# Minibinder variants against the toxin RelE

The target was the bacterial addiction module toxin RelE.

Target sequence: MLKISFSKSSQKILRSPPPKHKHQCALKIQALRLNPLPQDSKLLKGTSFFRCDMGEYRIVYQHNTEILIIILIDKRNDDRIYRRLSRLN

Starting minibinder sequence: QEEEEGEGVFSEEQWRRILRDALVYAFMYIYREEGLRGAIRFVREFVRYYRRGIISRERIEEFLEELFRRYPDIPDLREVRRVARELLQ

Structure prediction before any mutation:
Amino acid sequence: MLKISFSKSSQKILRSPPPKHKHQCALKIQALRLNPLPQDSKLLKGTSFFRCDMGEYRIVYQHNTEILIIILIDKRNDDRIYRRLSRLN
Amino acid sequence: QEEEEGEGVFSEEQWRRILRDALVYAFMYIYREEGLRGAIRFVREFVRYYRRGIISRERIEEFLEELFRRYPDIPDLREVRRVARELLQ
């Protein structure tokens, strides 16, 4: 499995009192450590970021051969995720 | 420092605790709403993650142990553990 790293914003979401579907998000992240390119993953146009979905949440991440980096976790709202990503760059 | 207080990498131990706690929360949420039947359904889904190689047997045992530690007075947890261990055989 890949080593794992989390952005400050993704850590904040994971540490807060869990929404009722947080376990699905955590299980999806664990699955990405085994395979960072599941069939539902997409490279975000014009970036080095990938995204995949879990329930109501989207996970934006990067990966290489050794590490998975979780950049954002947010509700499935394409506009909001893209706006947050542009602020990170 | 930065890795502990802000931007940084969770240790493997910190990630394991987050995953475990998220699973305990979701289990208890479902158990409170649906009783033993919902709890068993949750465990069957969780064991499917084990069969996919996403979650190890050790992580499942940690989750079960944490349930008993937090909720020692719930008799239904004995049946949950029995079913979970049977499915892991």
């Amino acid at each position: 499995m890949l080593k794992i790293s989390f952005s400050k914003s993704s850590q904040k979401i994971l540490r807060s009192p869990p929404p009722k579907h947080k376990h699905q998000c955590a299980l999806k992240i664990q699955a990405l450590r085994l395979n960072p390119l599941p069939q539902d993953s997409k490279l975000l146009k014009g970036t080095s970021f990938f995204r995949c979905d879990m329930g109501e949440y989207r996970i934006v991440y990067q990966h290489n051969t050794e590490i998975l980096i979780i950049i954002l976790i947010d509700k499935r709202n394409d506009d909001r995720i893209y706006r947050r990503l542009s602020r990170l760059n | 420092q930065e890795e502990e207080e802000g931007e940084g990498v969770f240790s493997e131990e910190q990630w394991r605790r987050i995953l475990r706690d998220a699973l305990v929360y979701a289990f208890m949420y479902i158990y409170r709403e649906e009783g033993l039947r919902g709890a068993i359904r949750f465990v069957r889904e969780f064991v499917r993650y084990y069969r996919r190689g996403i979650i190890s047997r050790e992580r499942i045992e940690e989750f079960l142990e944490e349930l008993f530690r937090r909720y020692p007075d719930i008799p239904d947890l004995r049946e949950v553990r029995r079913v979970a261990r049977e499915l892991l055989q």

All structures and binding effects here are computed estimates that experiments would have to confirm.

## 1. E7W+W15R+I55V

The starting design served as the first template, and E7W+W15R+I55V scored far below it. In the template, Trp15 on binder helix 2 lay against RelE's Ile4, Phe6, Ala26 and Ile29 and hydrogen-bonded to its Gln30. In the binder's loops, Ile55 met target Leu27 and Glu7 grazed target Lys8. The variant could not be placed reliably. Putting a charge into Trp15's hydrophobic site is a plausible cause, although the mutations were not separated.

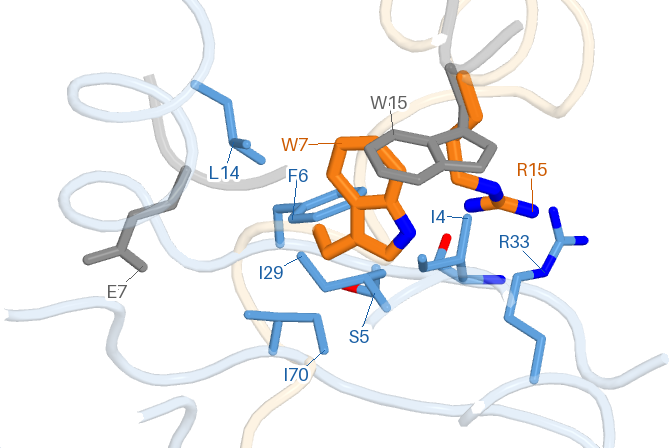
W15R and E7W, overlaid on the template's pose near target Ile4, Phe6, Ile29 and Arg33, with old side chains gray, new ones orange and target residues blue. These views use one predicted model apiece and draw its polar contacts as dashes; the discussion ignores those that don't recur across predictions.

## 2. I54F

Predicted binding was weaker with I54F. The binder's loop residue Ile54 had rested on target Gln30 and Ala31. A rigid aromatic ring may fit poorly against that helical surface, but the variant gave no dependable pose in which to check this.

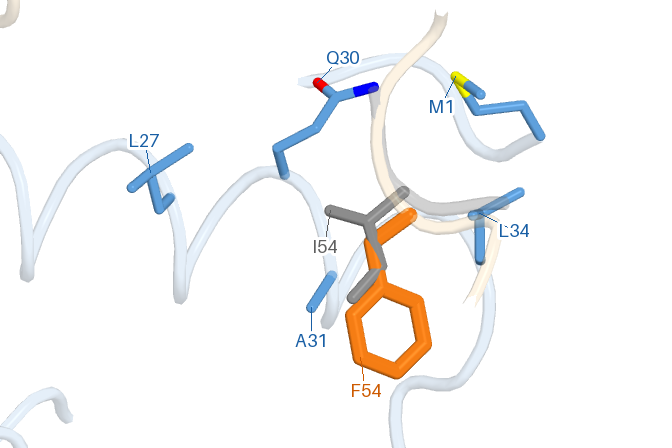
I54F beside target Leu27, Gln30, Ala31 and Leu34.

## 3. W15L

W15L brought a predicted loss and left the binder's placement uncertain. Leucine is hydrophobic, but it has neither the breadth of an indole nor a side-chain donor for target Gln30. The site around RelE's Ile4, Phe6 and Ile29 therefore seemed to need more than a nonpolar group, and Trp15 stayed.

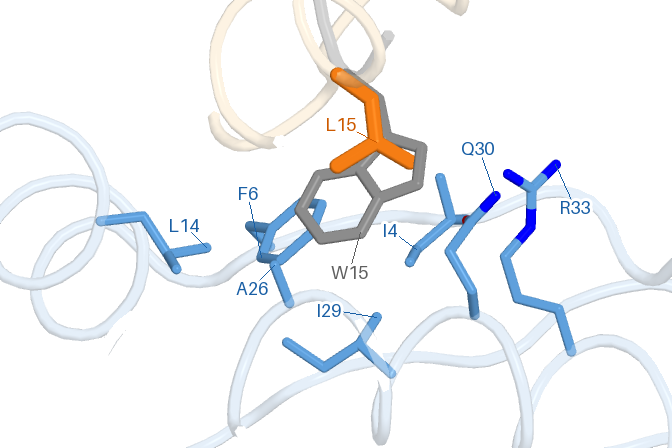
W15L among target Ile4, Phe6, Ala26, Ile29 and Gln30.

## 4. A22I

With A22I, predicted binding was much stronger. Ala22 on binder helix 2 had contacted target Lys22 and His23; isoleucine kept both and also reached target Ala26. Elsewhere, binder Phe10 gained a main-chain hydrogen bond with the backbone of Ile4, in a RelE strand. The larger side chain probably filled space that alanine had left empty, helping the binder settle. This variant became the template.

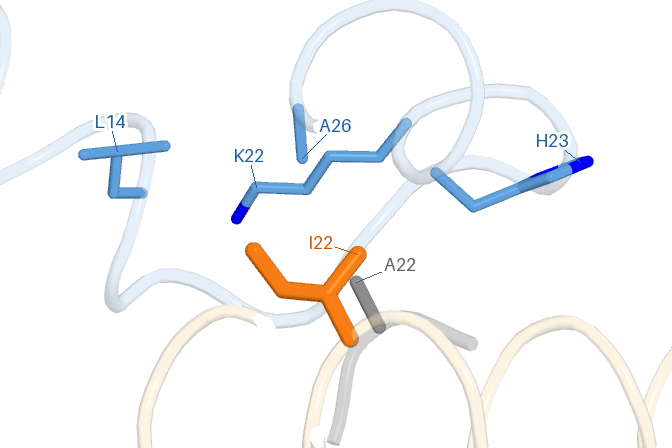
A22I with target Leu14, Lys22, His23 and Ala26.

## 5. Y25R

Y25R improved predicted binding and was carried forward. Tyr25 on binder helix 2 had touched target Pro18 in the starting design but had no consistent partner in the current template. Arginine hydrogen-bonded to the backbone of target Arg15, suggesting that a long donor reaching the main chain outweighed any repulsion between the two arginines. Binder Trp15 and Ile22 also picked up target Leu14, and binder Ile18 met target Arg15.

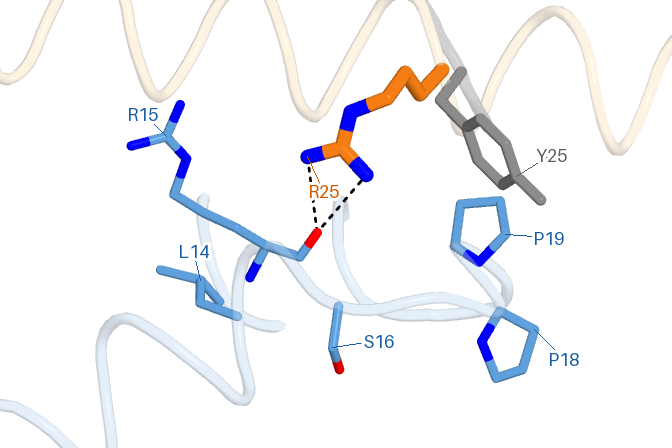
Y25R near target Leu14, Arg15, Ser16 and Pro18.

## 6. R16F

Predicted binding was essentially unchanged by R16F. Arg16 on binder helix 2 had made no lasting contact, whereas phenylalanine leaned on target Gln30, and binder Trp15 gained packing against target Arg33. These additions may have been too exposed to contribute much. The template kept arginine.

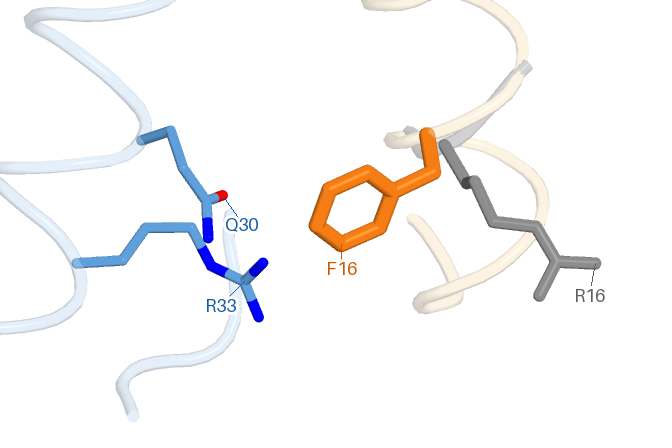
R16F next to target Gln30 and Arg33.

## 7. I54L

The predicted effect of I54L was negative. In this template, binder Ile54 contacted target Gln30, Ala31 and Leu34, and its backbone hydrogen-bonded to that glutamine. Leucine retained the alanine and leucine contacts but lost both interactions with Gln30. Taken with I54F, this suggested that isoleucine's β-branched shape helped seat the loop on the RelE helix.

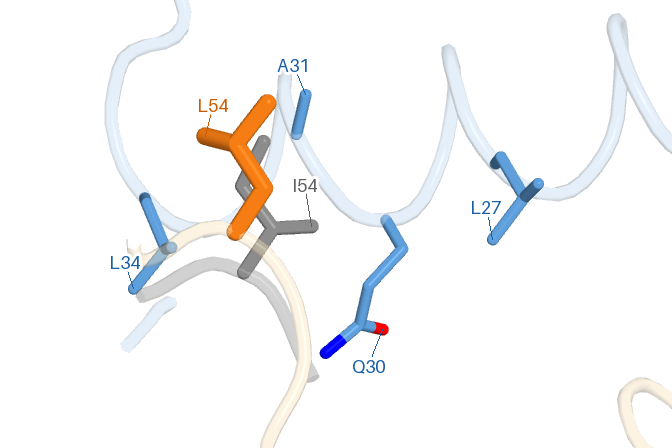
I54L alongside target Gln30, Ala31 and Leu34.

## 8. I30H

I30H scored about level with the template and was not retained. Ile30 on binder helix 2 had only brushed target His23. Histidine lay against target Lys20 and hydrogen-bonded to its backbone, but the cost of taking polar groups out of water may have offset the new bond.

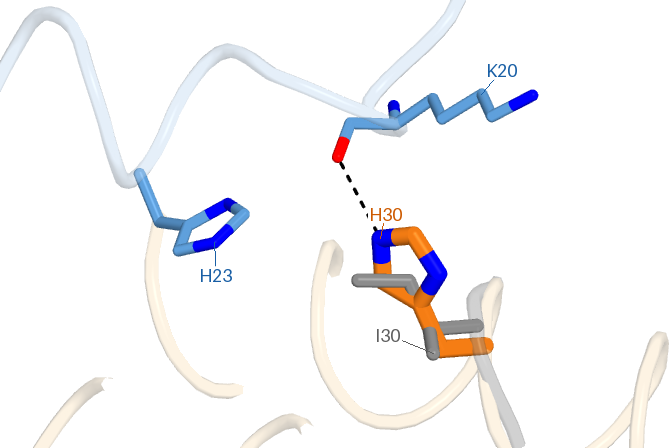
I30H near target Lys20 and His23.

## 9. E7G+I18F+F46L

Together, E7G+I18F+F46L gave a predicted gain and formed the next template. On binder helix 2, Ile18 had contacted only target Arg15, while phenylalanine reached RelE's Phe6 and Leu14 as well. The other mutations reduced contact: binder Gly7 gave up a faint touch on target Phe6, and Leu46 on helix 3 merely skimmed target Leu27, where phenylalanine had packed.

The surroundings adjusted too. Binder Phe10 gained packing on target Ile4, binder Trp15 traded target Leu14 and Ala26 for packing on Gln30, and binder Ile54 left target Leu34. Fuller hydrophobic coverage by Phe18 is an attractive explanation, but no variant isolated it.

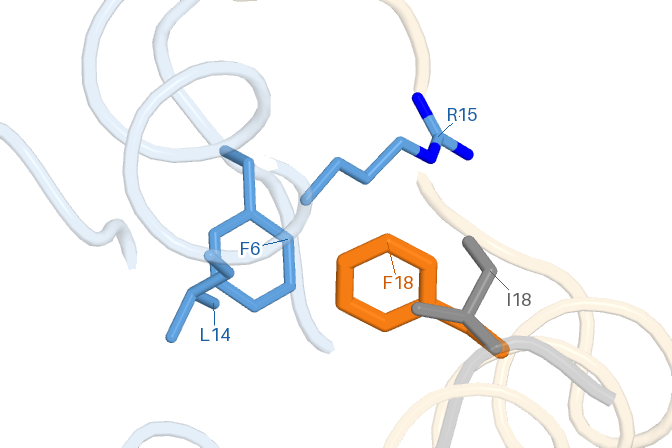
I18F with target Phe6, Leu14 and Arg15.

## 10. F18W+I22F+G53V

A large predicted loss followed F18W+I22F+G53V. Binder Trp18 kept target Leu14 and reached Ala26, but left RelE's Phe6 and Arg15. Binder Phe22 had the same partners as isoleucine, and loop residue Val53, like glycine, scarcely met target Leu34.

Elsewhere, binder Arg25 lost its hydrogen bond and binder Phe10 lost target Gln11. A new salt bridge from binder Glu34 to target Lys20 and packing of binder Leu46 on target Leu27 did not compensate. Two enlarged side chains a helical turn apart may have displaced helix 2, though the loss cannot be assigned to one mutation.

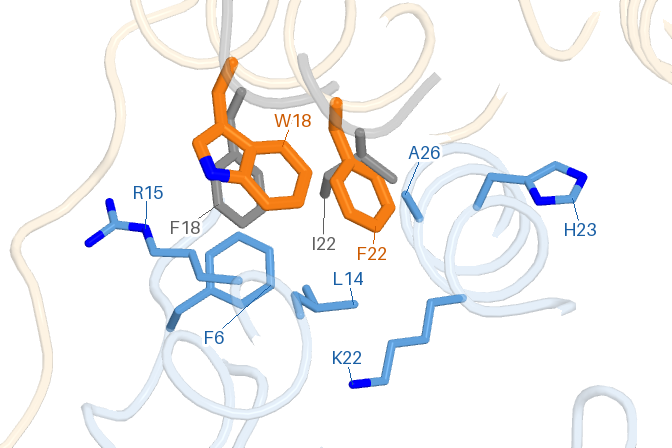
I22F and F18W among target Phe6, Leu14, Arg15, His23 and Ala26.

## 11. F18K+L23W+E45T

Predicted binding was far weaker for F18K+L23W+E45T. Binder Lys18 replaced aromatic packing with a positive charge close to target Arg15. On helix 2, Trp23 kept leucine's contact with target Leu27 and added target His23. On helix 3, Thr45 lost glutamate's hydrogen bonds to target His23 and Gln24. Repulsion and lost packing at binder position 18 were likely contributors, but their share remained unresolved.

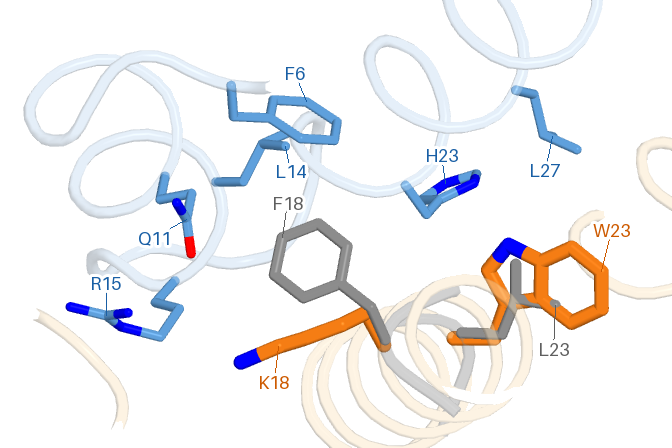
F18K and L23W near target Phe6, Leu14, Arg15, His23 and Leu27.

## 12. E45I

E45I had a roughly neutral predicted effect. The hydrogen bonds from binder Glu45 to target His23 and Gln24 gave way to glancing contacts, while binder Leu23 gained target His23 and binder Ile54 regained target Leu34. Either the bonds were worth little or the added packing made up for them. The template was left as it was.

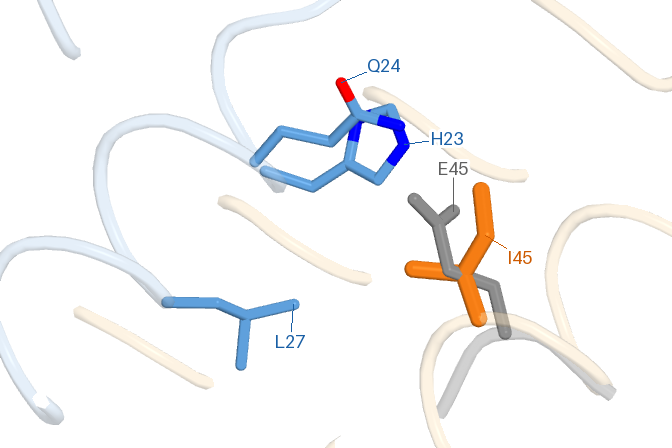
E45I beside target His23, Gln24 and Leu27.

## 13. E5G

E5G left predicted binding about the same and was not adopted. Glu5 on binder helix 1 had grazed target Lys8, and glycine was similarly loose against target Ser7. There was apparently little interaction here to lose.

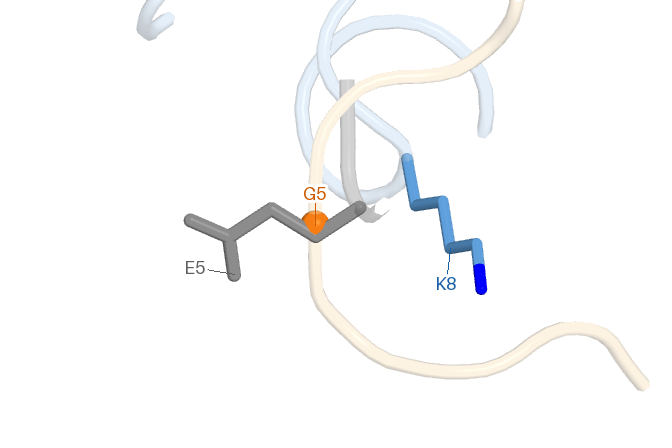
E5G near target Lys8.

## 14. E79L

The E79L variant scored on a par with the template, which stayed in place. Neither glutamate nor leucine at this position on binder helix 5 engaged RelE consistently, in keeping with the neutral result.

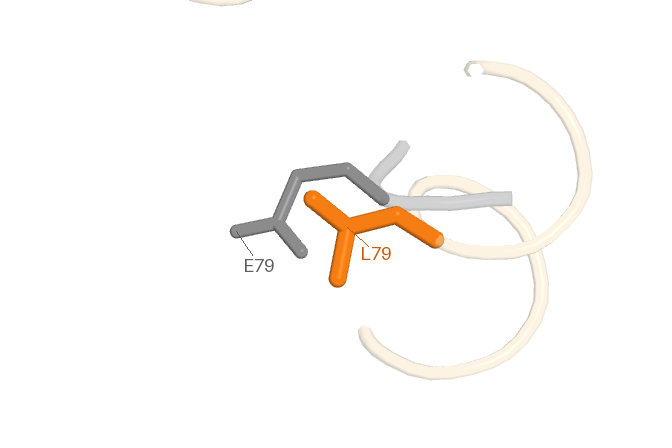
E79L, with no target residue close enough to be drawn.

## 15. E5Q+G8L+L23Y

Predicted binding was sharply reduced by E5Q+G8L+L23Y. Binder Gln5 lost a marginal contact with target Lys8. In the following loop, where glycine had only skirted RelE, Leu8 used its backbone to hydrogen-bond with target Ser5 and the main chain of target Phe6. Binder Tyr23 rested on target Leu27 as leucine had.

Meanwhile, binder Phe18 lost target Phe6, binder Trp15 lost its packing on target Gln30, and binder Arg25 lost its bond to target Arg15. The new loop pairing or the bulkier tyrosine may have shifted helix 2; the combination could not distinguish them.

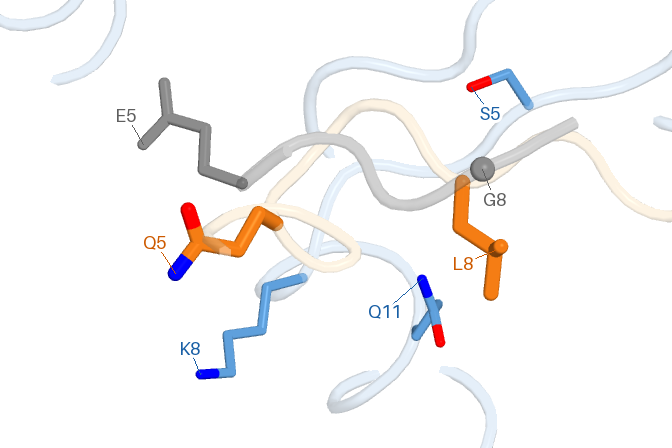
G8L and E5Q with target Ser5, Lys8 and Gln11.

## 16. V9A+L19M+R25F

V9A+L19M+R25F scored below the template. Shortening the binder's loop residue Val9 loosened its contact with target Ile67. Met19 on helix 2 kept target Ala26 and reached Leu27, which binder Leu23 no longer contacted. Binder Phe25 lay on target Pro19, giving up both packing and hydrogen bonding to target Arg15. This agreed with the earlier advantage of arginine over tyrosine, although the other mutations may have contributed.

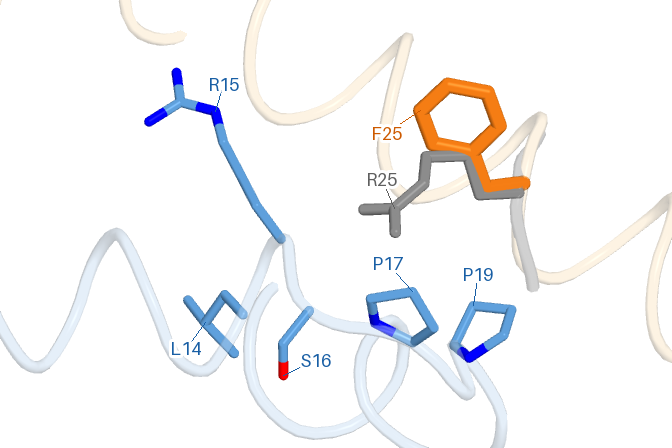
R25F near target Leu14, Arg15, Pro17 and Pro19.

## 17. G6N

There was no appreciable predicted gain or loss from G6N. Gly6 on binder helix 1 had lightly touched target Lys8, whereas the backbone of Asn6 hydrogen-bonded to target Gln11. A bond so near the binder's N terminus may have been too easily broken to matter, and glycine was kept.

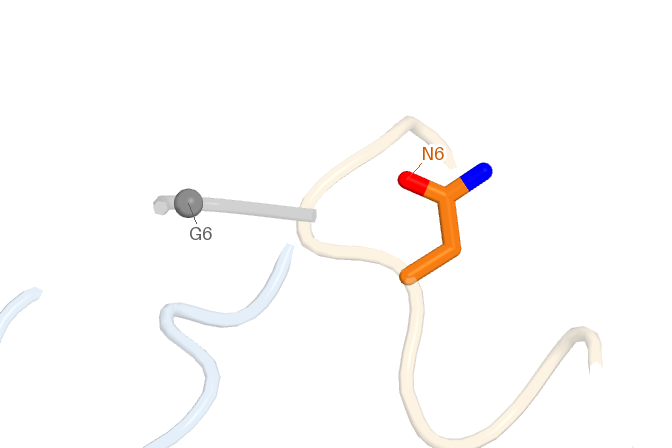
G6N, with the earlier binder overlaid on the new pose and no target residue near enough to show.

## 18. Y50H

Predicted binding held about steady with Y50H, which was not carried forward. Neither side chain at this position on binder helix 3 had a stable RelE partner. Binder Leu23 lost its packing on target Leu27, with no evident cost.

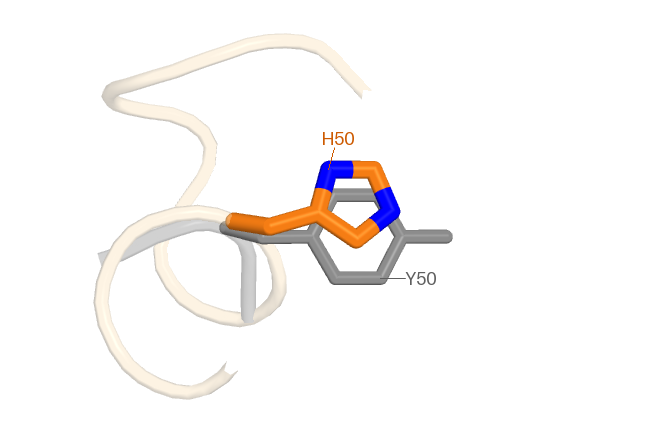
Y50H, with no target residue within drawing range.

## The final design and what RelE favors

The best design was variant 9, carrying E7G+I18F+A22I+Y25R+F46L relative to the start. Its predicted binding was much stronger than the starting design's, and its interface was modelled with confidence.

Final sequence: QEEEEGGGVFSEEQWRRFLRDILVRAFMYIYREEGLRGAIRFVRELVRYYRRGIISRERIEEFLEELFRRYPDIPDLREVRRVARELLQ

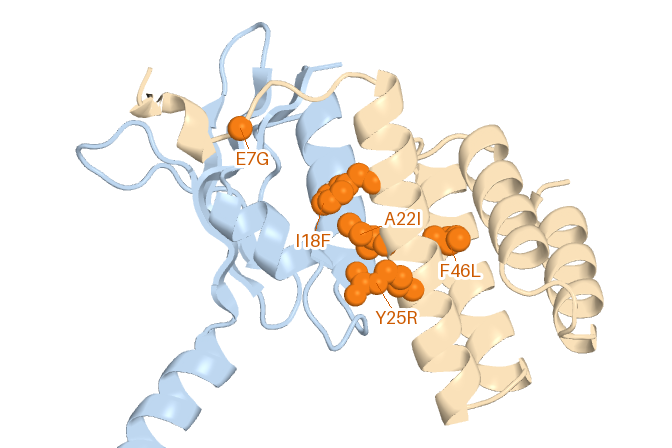
The final complex, with RelE pale blue, the binder pale orange and side chains that differ from the start as orange spheres.

The predictions favored a closely fitted hydrophobic face on binder helix 2. Trp15 covered target Ile4, Phe6 and Ile29 while hydrogen-bonding to Gln30. Binder Ile22, the clearest single gain, sat among target Leu14, Lys22, His23 and Ala26. Binder Phe18 spanned target Phe6, Leu14 and Arg15, though its support came only from combined mutations. Beyond this face, the preferred binder residues were arginine at 25, donating to the backbone of target Arg15, and β-branched isoleucine at 54, against target Gln30 and Ala31.

Other modelled contacts were never tested by mutation, including the backbone pairing of binder Phe10 with target Ile4 and the salt bridges from binder Glu12 and Glu33 to target Arg33 and Lys20, respectively. Single mutations at binder positions 5, 6, 16, 30, 45, 50 and 79 made little predicted difference, even when they added contacts.

The predictions disfavored shrinking binder Trp15 to leucine and replacing Ile54 with leucine or phenylalanine. Less directly, the combined variants argued against positive charge at binder positions 15 or 18, enlarging 18 and 22 together, and large aromatics at 23.